Interviewer: The target is the KH-like domain of the GTPase Der from Brucella suis biovar 1.

Its sequence is: RRISTGRLNRWLEGVIAHQPPPAVSGRRLKVKYMTQVKTRPPGFVVSCSRPDAMPQSYVRYLINGLRETFDMPGVPIRLSLRTSD

The starting antibody Fv is: VH: QITLKESGPTLVKPTQTLTLTCTFSGFSLSTKGIEVSWIRQPPGKALEWLASIRGSDKKLNNPSLKSRLTVTKDTSKNQVVLTMTNMDPVDTATYYCARNRQVYDRIFVTDIWGQGTLVTVSS VL: DIQMTQSPSSLSTSVGDRVTITCRASQDIIDLLAWYQQKPGKAPKLLIYAADKLQSGVASRFSGSGSGTDFTFTISSLQPEDVATYFCQQFLTTPYTFGQGTKLEIK

Designer: Every structure and every effect on binding here is computed, a judgment drawn from a predicted interface rather than a measurement.

Interviewer: Numbering each chain sequentially, with H: and L: for the binder's heavy and light chains and no prefix for the target, what do L:Ile30→Leu and L:Asp31→Glu do in CDR-L1?

Designer: The predicted effect is negative. The longer L:Glu31 reaches a salt bridge with target Lys38, but L:Leu30 gives up packing on Lys38, Gly43 and Phe44 while picking up Arg78. The new charge pair may not repay that lost fit. The starting design remains the current lead.

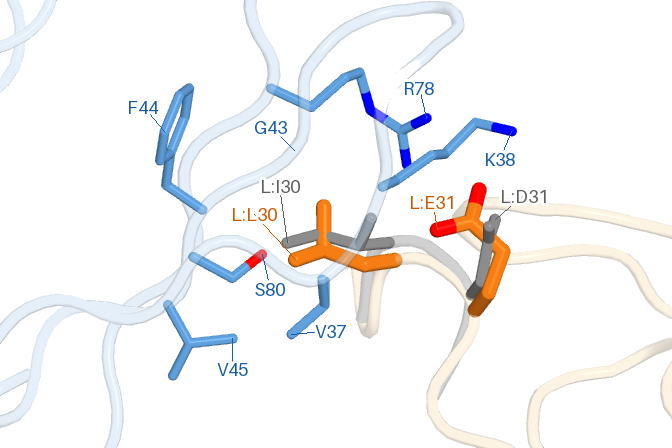
L:Ile30→Leu and L:Asp31→Glu near Val37, Lys38 and Phe44, with old side chains gray, new ones orange and target residues blue. Here and below, any dashes link polar atoms that lie close in one sampled model; the text counts only contacts that most of the models share.

Interviewer: What about H:Leu60→His in CDR-H2 with L:Ile30→Trp?

Designer: Predicted affinity is about the same, so neither is kept. L:Trp30 adds Val45, Arg78 and a hydrogen bond to Ser80 but leaves Phe44, while H:His60 rests against Ser84. Elsewhere, H:Tyr104 loses its bond to the Val37 backbone and H:Ile107 leaves Val45, so gains and losses plausibly cancel.

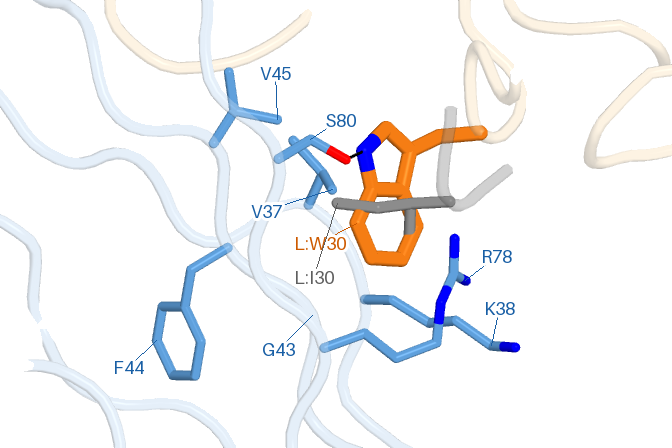
L:Ile30→Trp among target Val37, Phe44, Val45 and Ser80.

Interviewer: And L:Asp31→Gln with L:Leu32→Val?

Designer: This mutant is strongly disfavored by the calculation, and it has no reliable modelled placement. The original residues only graze Lys38, Val37 and Val45, so their contacts don't explain so large a drop.

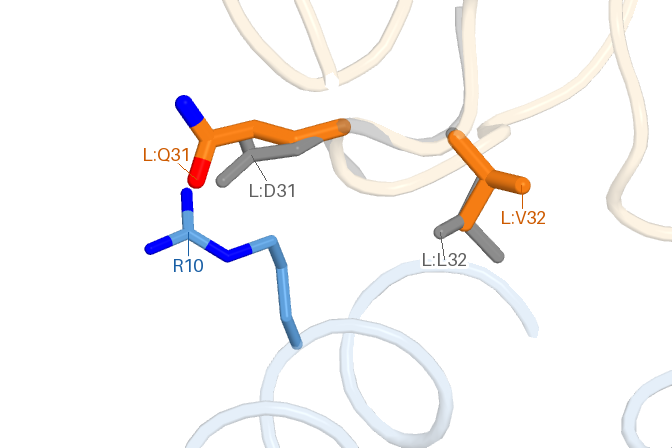
L:Asp31→Gln and L:Leu32→Val with target Arg10, the old binder laid onto the new pose.

Interviewer: How does L:Ile30→Tyr fare alongside L:Leu92→Glu in CDR-L3?

Designer: Predicted affinity is far lower, and the binding geometry becomes uncertain. In the current lead, L:Leu92 lies against Val45, Ser80 and Arg82. A carboxylate may be costly to bury beside the valine, or tyrosine may fit poorly at L:30.

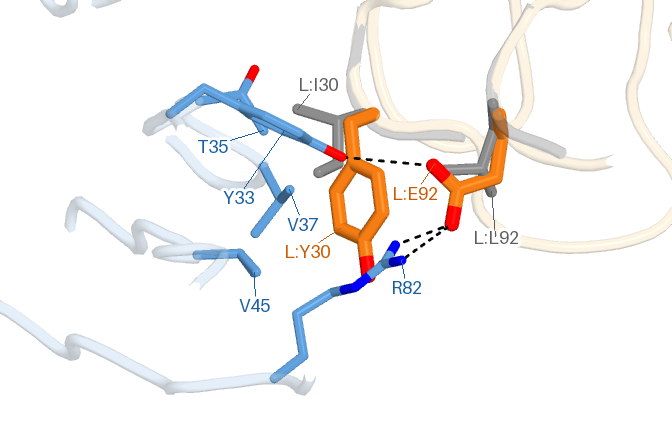
L:Ile30→Tyr and L:Leu92→Glu with target Val37, Val45 and Arg82, the old binder overlaid on the new pose.

Interviewer: What happens with H:Tyr104→Phe in CDR-H3 and L:Phe91→Tyr in CDR-L3?

Designer: The predicted effect is neutral, and the current lead stays. H:Phe104 still covers Val37, though it lacks the hydroxyl to bond with that residue's backbone. Neither ring at L:91 makes steady target contact, which suggests the lost bond is dispensable.

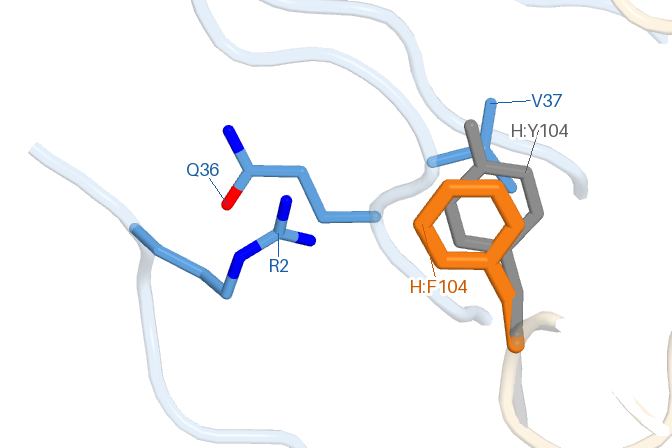
H:Tyr104→Phe beside target Arg2, Gln36 and Val37.

Interviewer: What about H:Asp105→Glu and H:Arg106→Tyr, both in CDR-H3?

Designer: This mutant is expected to be a stronger binder and becomes the current lead. H:Tyr106 keeps the backbone hydrogen bond to Arg82 and extends its packing from Tyr33 to Thr35. H:Glu105 trades Tyr33 for the helix residue Thr5, and the L:Phe91 backbone gains a bond to Arg82. A neutral ring may suit this strand surface better than a positive charge near Arg82, though the two swaps aren't separated.

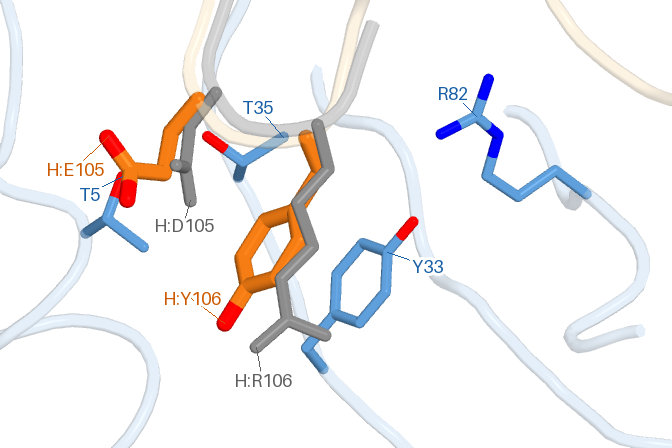
H:Arg106→Tyr and H:Asp105→Glu with target Thr5, Tyr33, Thr35 and Arg82.

Interviewer: From there, what do H:Tyr106→Leu and L:Leu92→Glu do?

Designer: Their predicted effect is strongly negative, with no trustworthy pose. The ring over Tyr33 and Thr35 is gone, and so is the leucine against Val45. Both mutants carrying L:Glu92 fare badly, which casts suspicion on a charge there without isolating it.

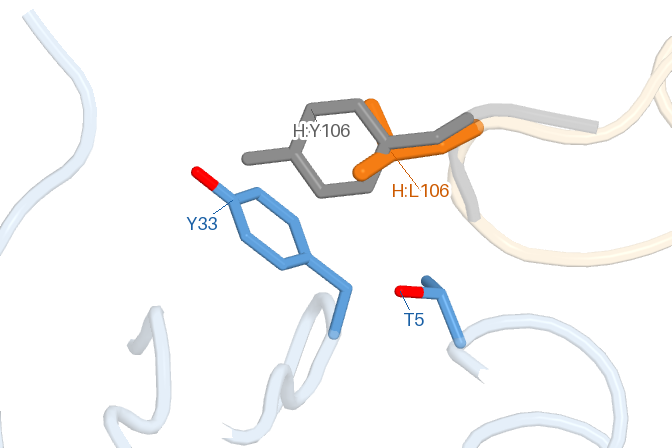
H:Tyr106→Leu with target Thr5 and Tyr33, the old binder superimposed on the new pose.

Interviewer: And H:Ile107→Trp in CDR-H3 with L:Thr94→His in CDR-L3?

Designer: The calculation heavily disfavors the pair and cannot place the binder with confidence. H:Ile107 sits against Val45 in the current lead, whereas L:Thr94 only brushes Thr83. Crowding by the much larger tryptophan is one possible cause.

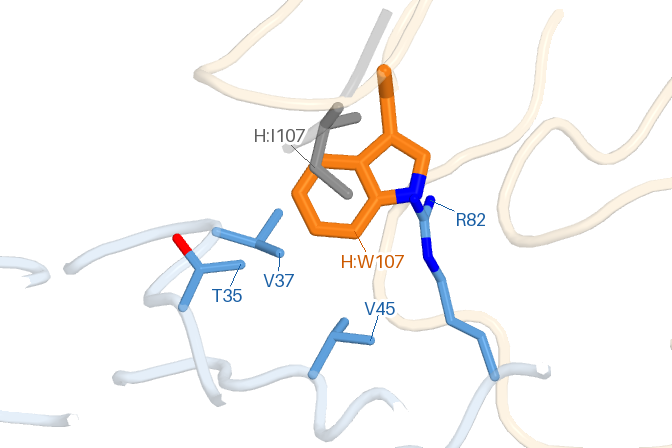
H:Ile107→Trp near target Thr35, Val37, Val45 and Arg82.

Interviewer: How about H:Tyr104→Asp with H:Ile107→Tyr?

Designer: A much weaker binder is expected, and its new contacts are uncertain. The old side chains cover Val37 and Val45. Aspartate offers little to a nonpolar surface, and tyrosine may be too bulky for the isoleucine's place.

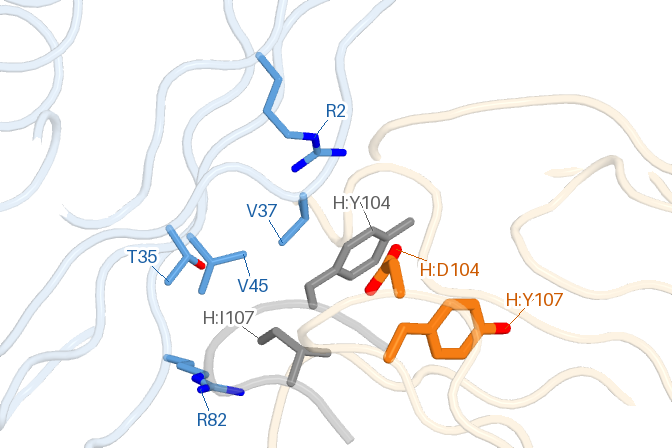
H:Tyr104→Asp and H:Ile107→Tyr near target Arg2, Val37 and Val45.

Interviewer: What comes of H:Tyr104→Trp together with H:Tyr106→Trp?

Designer: Predicted affinity is lower. H:Trp104 reaches Arg2, H:Trp106 reaches Thr5, and H:Glu105 gains a salt bridge to Arg2. However, the hydrogen bonds from H:104 to the Val37 backbone and from the L:Phe91 backbone to Arg82 disappear. The larger rings may add contact at the expense of overall fit.

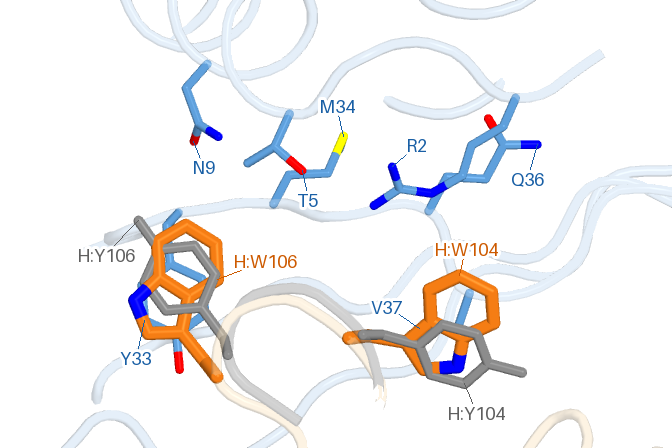
H:Tyr106→Trp and H:Tyr104→Trp with target Arg2, Thr5, Tyr33 and Val37.

Interviewer: What about H:Glu105→Asp with L:Ile30→Leu?

Designer: The predicted effect is slightly positive, making this the current lead. The restored H:Asp105 keeps the packing on Thr5 and adds a hydrogen bond to it. L:Leu30 exchanges Lys38 for Arg78 and holds on to Gly43 and Phe44, which it loses when paired with L:Glu31. Its fit seems to depend on its surroundings, and either swap could supply the small gain.

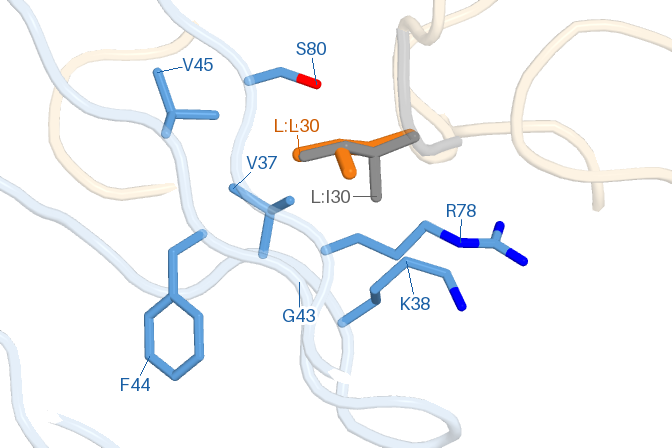
L:Ile30→Leu among target Lys38, Gly43, Phe44 and Arg78.

Interviewer: And H:Asp105→His with L:Tyr96→Gln in CDR-L3?

Designer: Predicted affinity falls sharply, and no dependable pose emerges. The swaps replace two hydrogen-bonding partners, the aspartate at Thr5 and the tyrosine at Arg82. Glutamine may be too short to stand in, and losing an acid could hurt against this arginine-rich target.

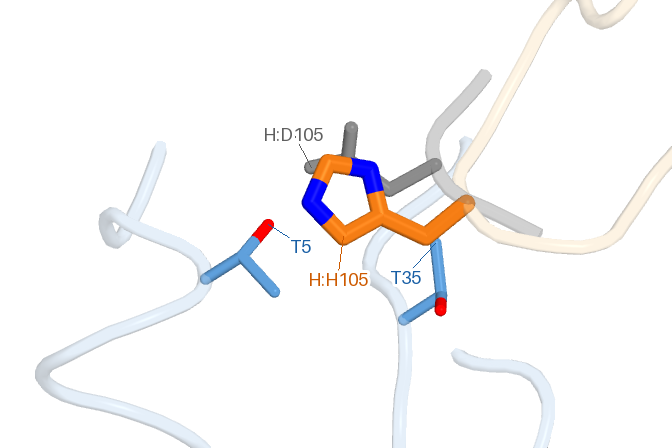
H:Asp105→His beside target Thr5 and Thr35.

Interviewer: How do H:Tyr106→Pro and, in CDR-L3, L:Thr93→Asn turn out?

Designer: They are disfavored by the calculation. Proline has no backbone NH, and although it touches Arg82, the hydrogen bond there is lost along with packing on Tyr33 and Thr35. L:Asn93 adds packing and a hydrogen bond at Thr83, apparently too little to compensate.

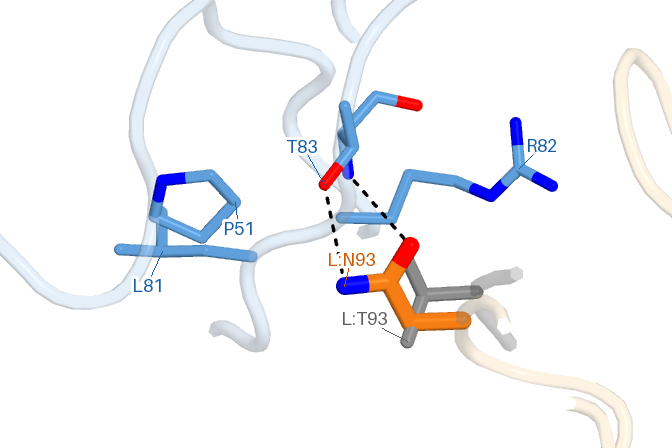
L:Thr93→Asn near target Leu81, Arg82 and Thr83.

Interviewer: What does H:Asp105→His do when paired with L:Thr94→Gln?

Designer: This mutant is expected to be a far weaker binder. Histidine preserves the Thr5 contacts and L:Gln94 bonds to Asp85, so the local contacts don't explain it. Elsewhere, H:Tyr106 leaves Thr35, L:Leu30 leaves Phe44 and L:Phe91 loses its bond to Arg82, suggesting a shift across the interface.

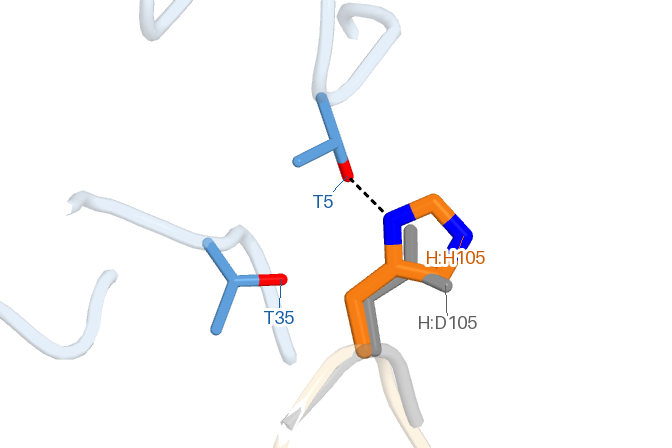
H:Asp105→His with target Thr5 and Thr35.

Interviewer: And H:Tyr104→Glu with H:Asp105→Glu?

Designer: The predicted effect is large and negative, leaving the pose in doubt. An earlier lead accommodates H:Glu105 against Thr5, so suspicion falls more on H:Glu104. As with aspartate there, a negative charge may be a poor replacement for the ring on Val37.

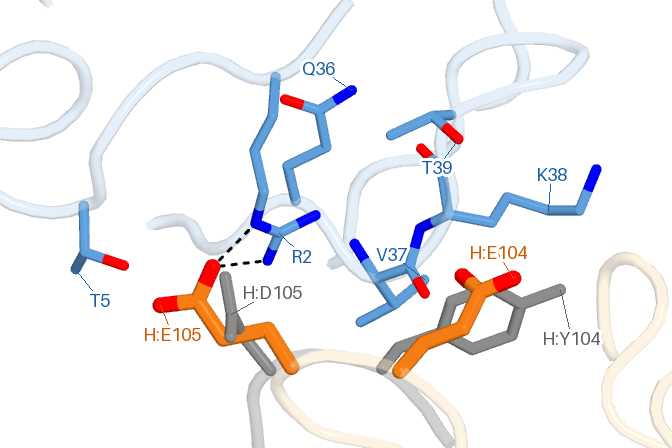
H:Asp105→Glu and H:Tyr104→Glu with target Arg2, Thr5 and Val37, the old binder laid onto the new pose.

Interviewer: What about H:Tyr104→Gln with L:Thr93→Asn?

Designer: Predicted affinity is higher, and both swaps enter the current lead. H:Gln104 stays against Val37 without the bond to its backbone, so an uncharged side chain apparently serves even without a ring. L:Asn93 keeps the threonine's contacts and again adds packing and a hydrogen bond at Thr83, as suits an amide that can both donate and accept. H:Tyr106 also gains Thr5, and H:Ile107 moves from Val45 to Val37. The credit belongs to the pair.

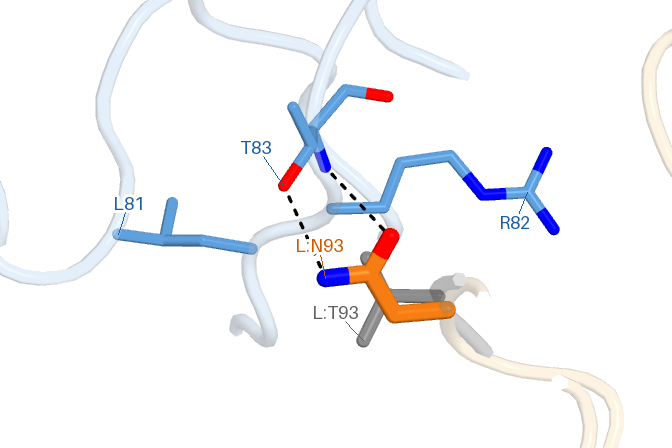
L:Thr93→Asn beside target Leu81, Arg82 and Thr83.

Interviewer: How does H:Tyr106→Ile fare with L:Asn93→Thr?

Designer: The calculation strongly disfavors it. H:Ile106 retains Tyr33, Thr35 and the bond to Arg82 but misses Thr5, while L:Thr93 keeps the hydrogen bonds to Thr83 without the packing. H:Ile107 also leaves Val37, and L:Leu30 leaves Phe44. A branched side chain may seat the loop less well than a flat ring, though the reversion could contribute.

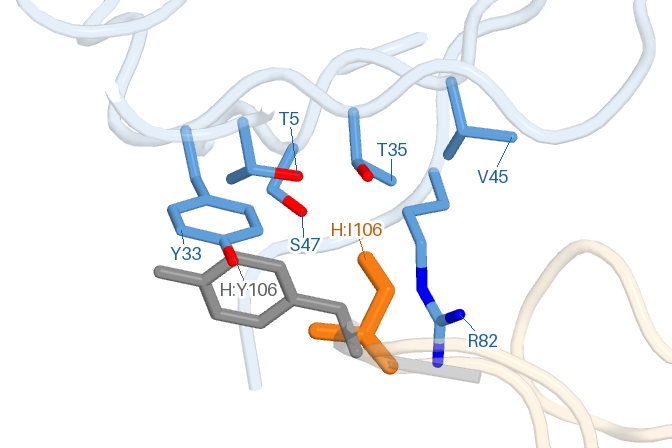
H:Tyr106→Ile among target Thr5, Tyr33, Thr35 and Arg82.

Interviewer: And H:Tyr106→Trp with L:Leu30→Trp?

Designer: Predicted affinity is much lower, with no convincing placement. Each tryptophan finds a pose in an earlier mutant, though neither of those improves on its lead. Together, they may be too bulky for the surfaces around Tyr33 and Gly43.

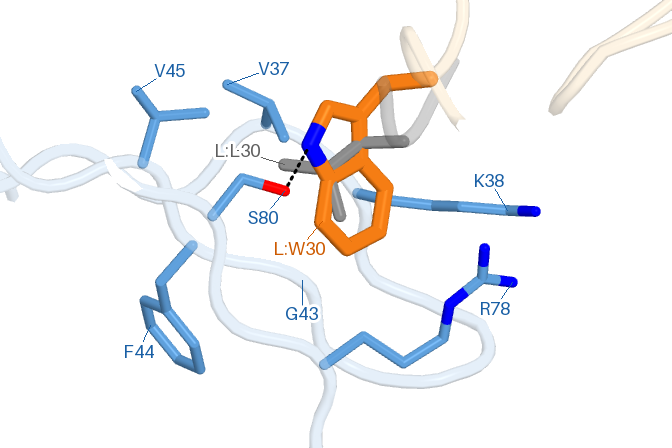
L:Leu30→Trp among target Val37, Gly43, Phe44 and Arg78.

Interviewer: Which design comes out best overall?

Designer: The one carrying H:Tyr104→Gln, H:Arg106→Tyr, L:Ile30→Leu and L:Thr93→Asn. It is expected to be a far stronger binder than the start, and its interface is modelled with confidence.

Its sequence is: VH: QITLKESGPTLVKPTQTLTLTCTFSGFSLSTKGIEVSWIRQPPGKALEWLASIRGSDKKLNNPSLKSRLTVTKDTSKNQVVLTMTNMDPVDTATYYCARNRQVQDYIFVTDIWGQGTLVTVSS VL: DIQMTQSPSSLSTSVGDRVTITCRASQDILDLLAWYQQKPGKAPKLLIYAADKLQSGVASRFSGSGSGTDFTFTISSLQPEDVATYFCQQFLNTPYTFGQGTKLEIK

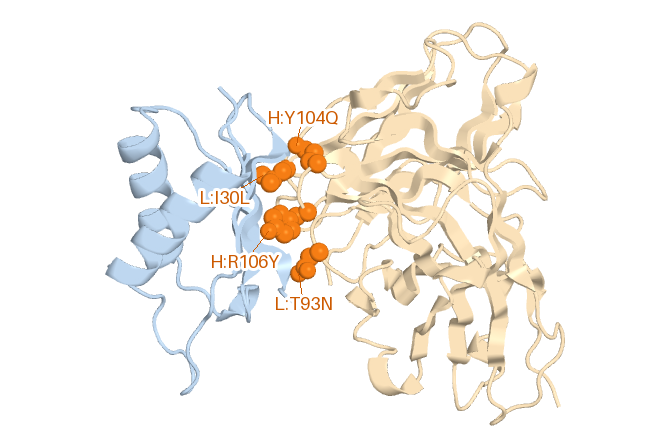
The whole final complex, with the target pale blue, the binder pale orange and the side chains that differ from the start as orange spheres.

Interviewer: So what does this target want from a binder?

Designer: The predictions favor covering its strand surface with CDR-H3, CDR-L1 and CDR-L3. Target Arg82 is the hub, hydrogen-bonded by the backbones of H:Tyr106, L:Phe91 and L:Leu92. In the heavy chain, they favor tyrosine at H:106 across Thr5, Tyr33 and Thr35, an acid at H:105 beside Thr5, an uncharged residue such as glutamine at H:104 on Val37, and a compact isoleucine at H:107.

In the light chain, they favor a medium aliphatic side chain at L:30 against Val37, Gly43 and Phe44, leucine at L:92 on Val45, and asparagine at L:93 on Thr83. L:Asp28 supplies a salt bridge to Arg78, though no swap tests it.

Since the swaps come in pairs, the warnings are inferences. The predictions argue against acids at H:104 or L:92, histidine at H:105, large rings at H:107, replacing the tyrosine at H:106, and changing L:31 and L:32 together. Moderately sized side chains that preserve the packing and the bonds to Arg82 fare better than added bulk.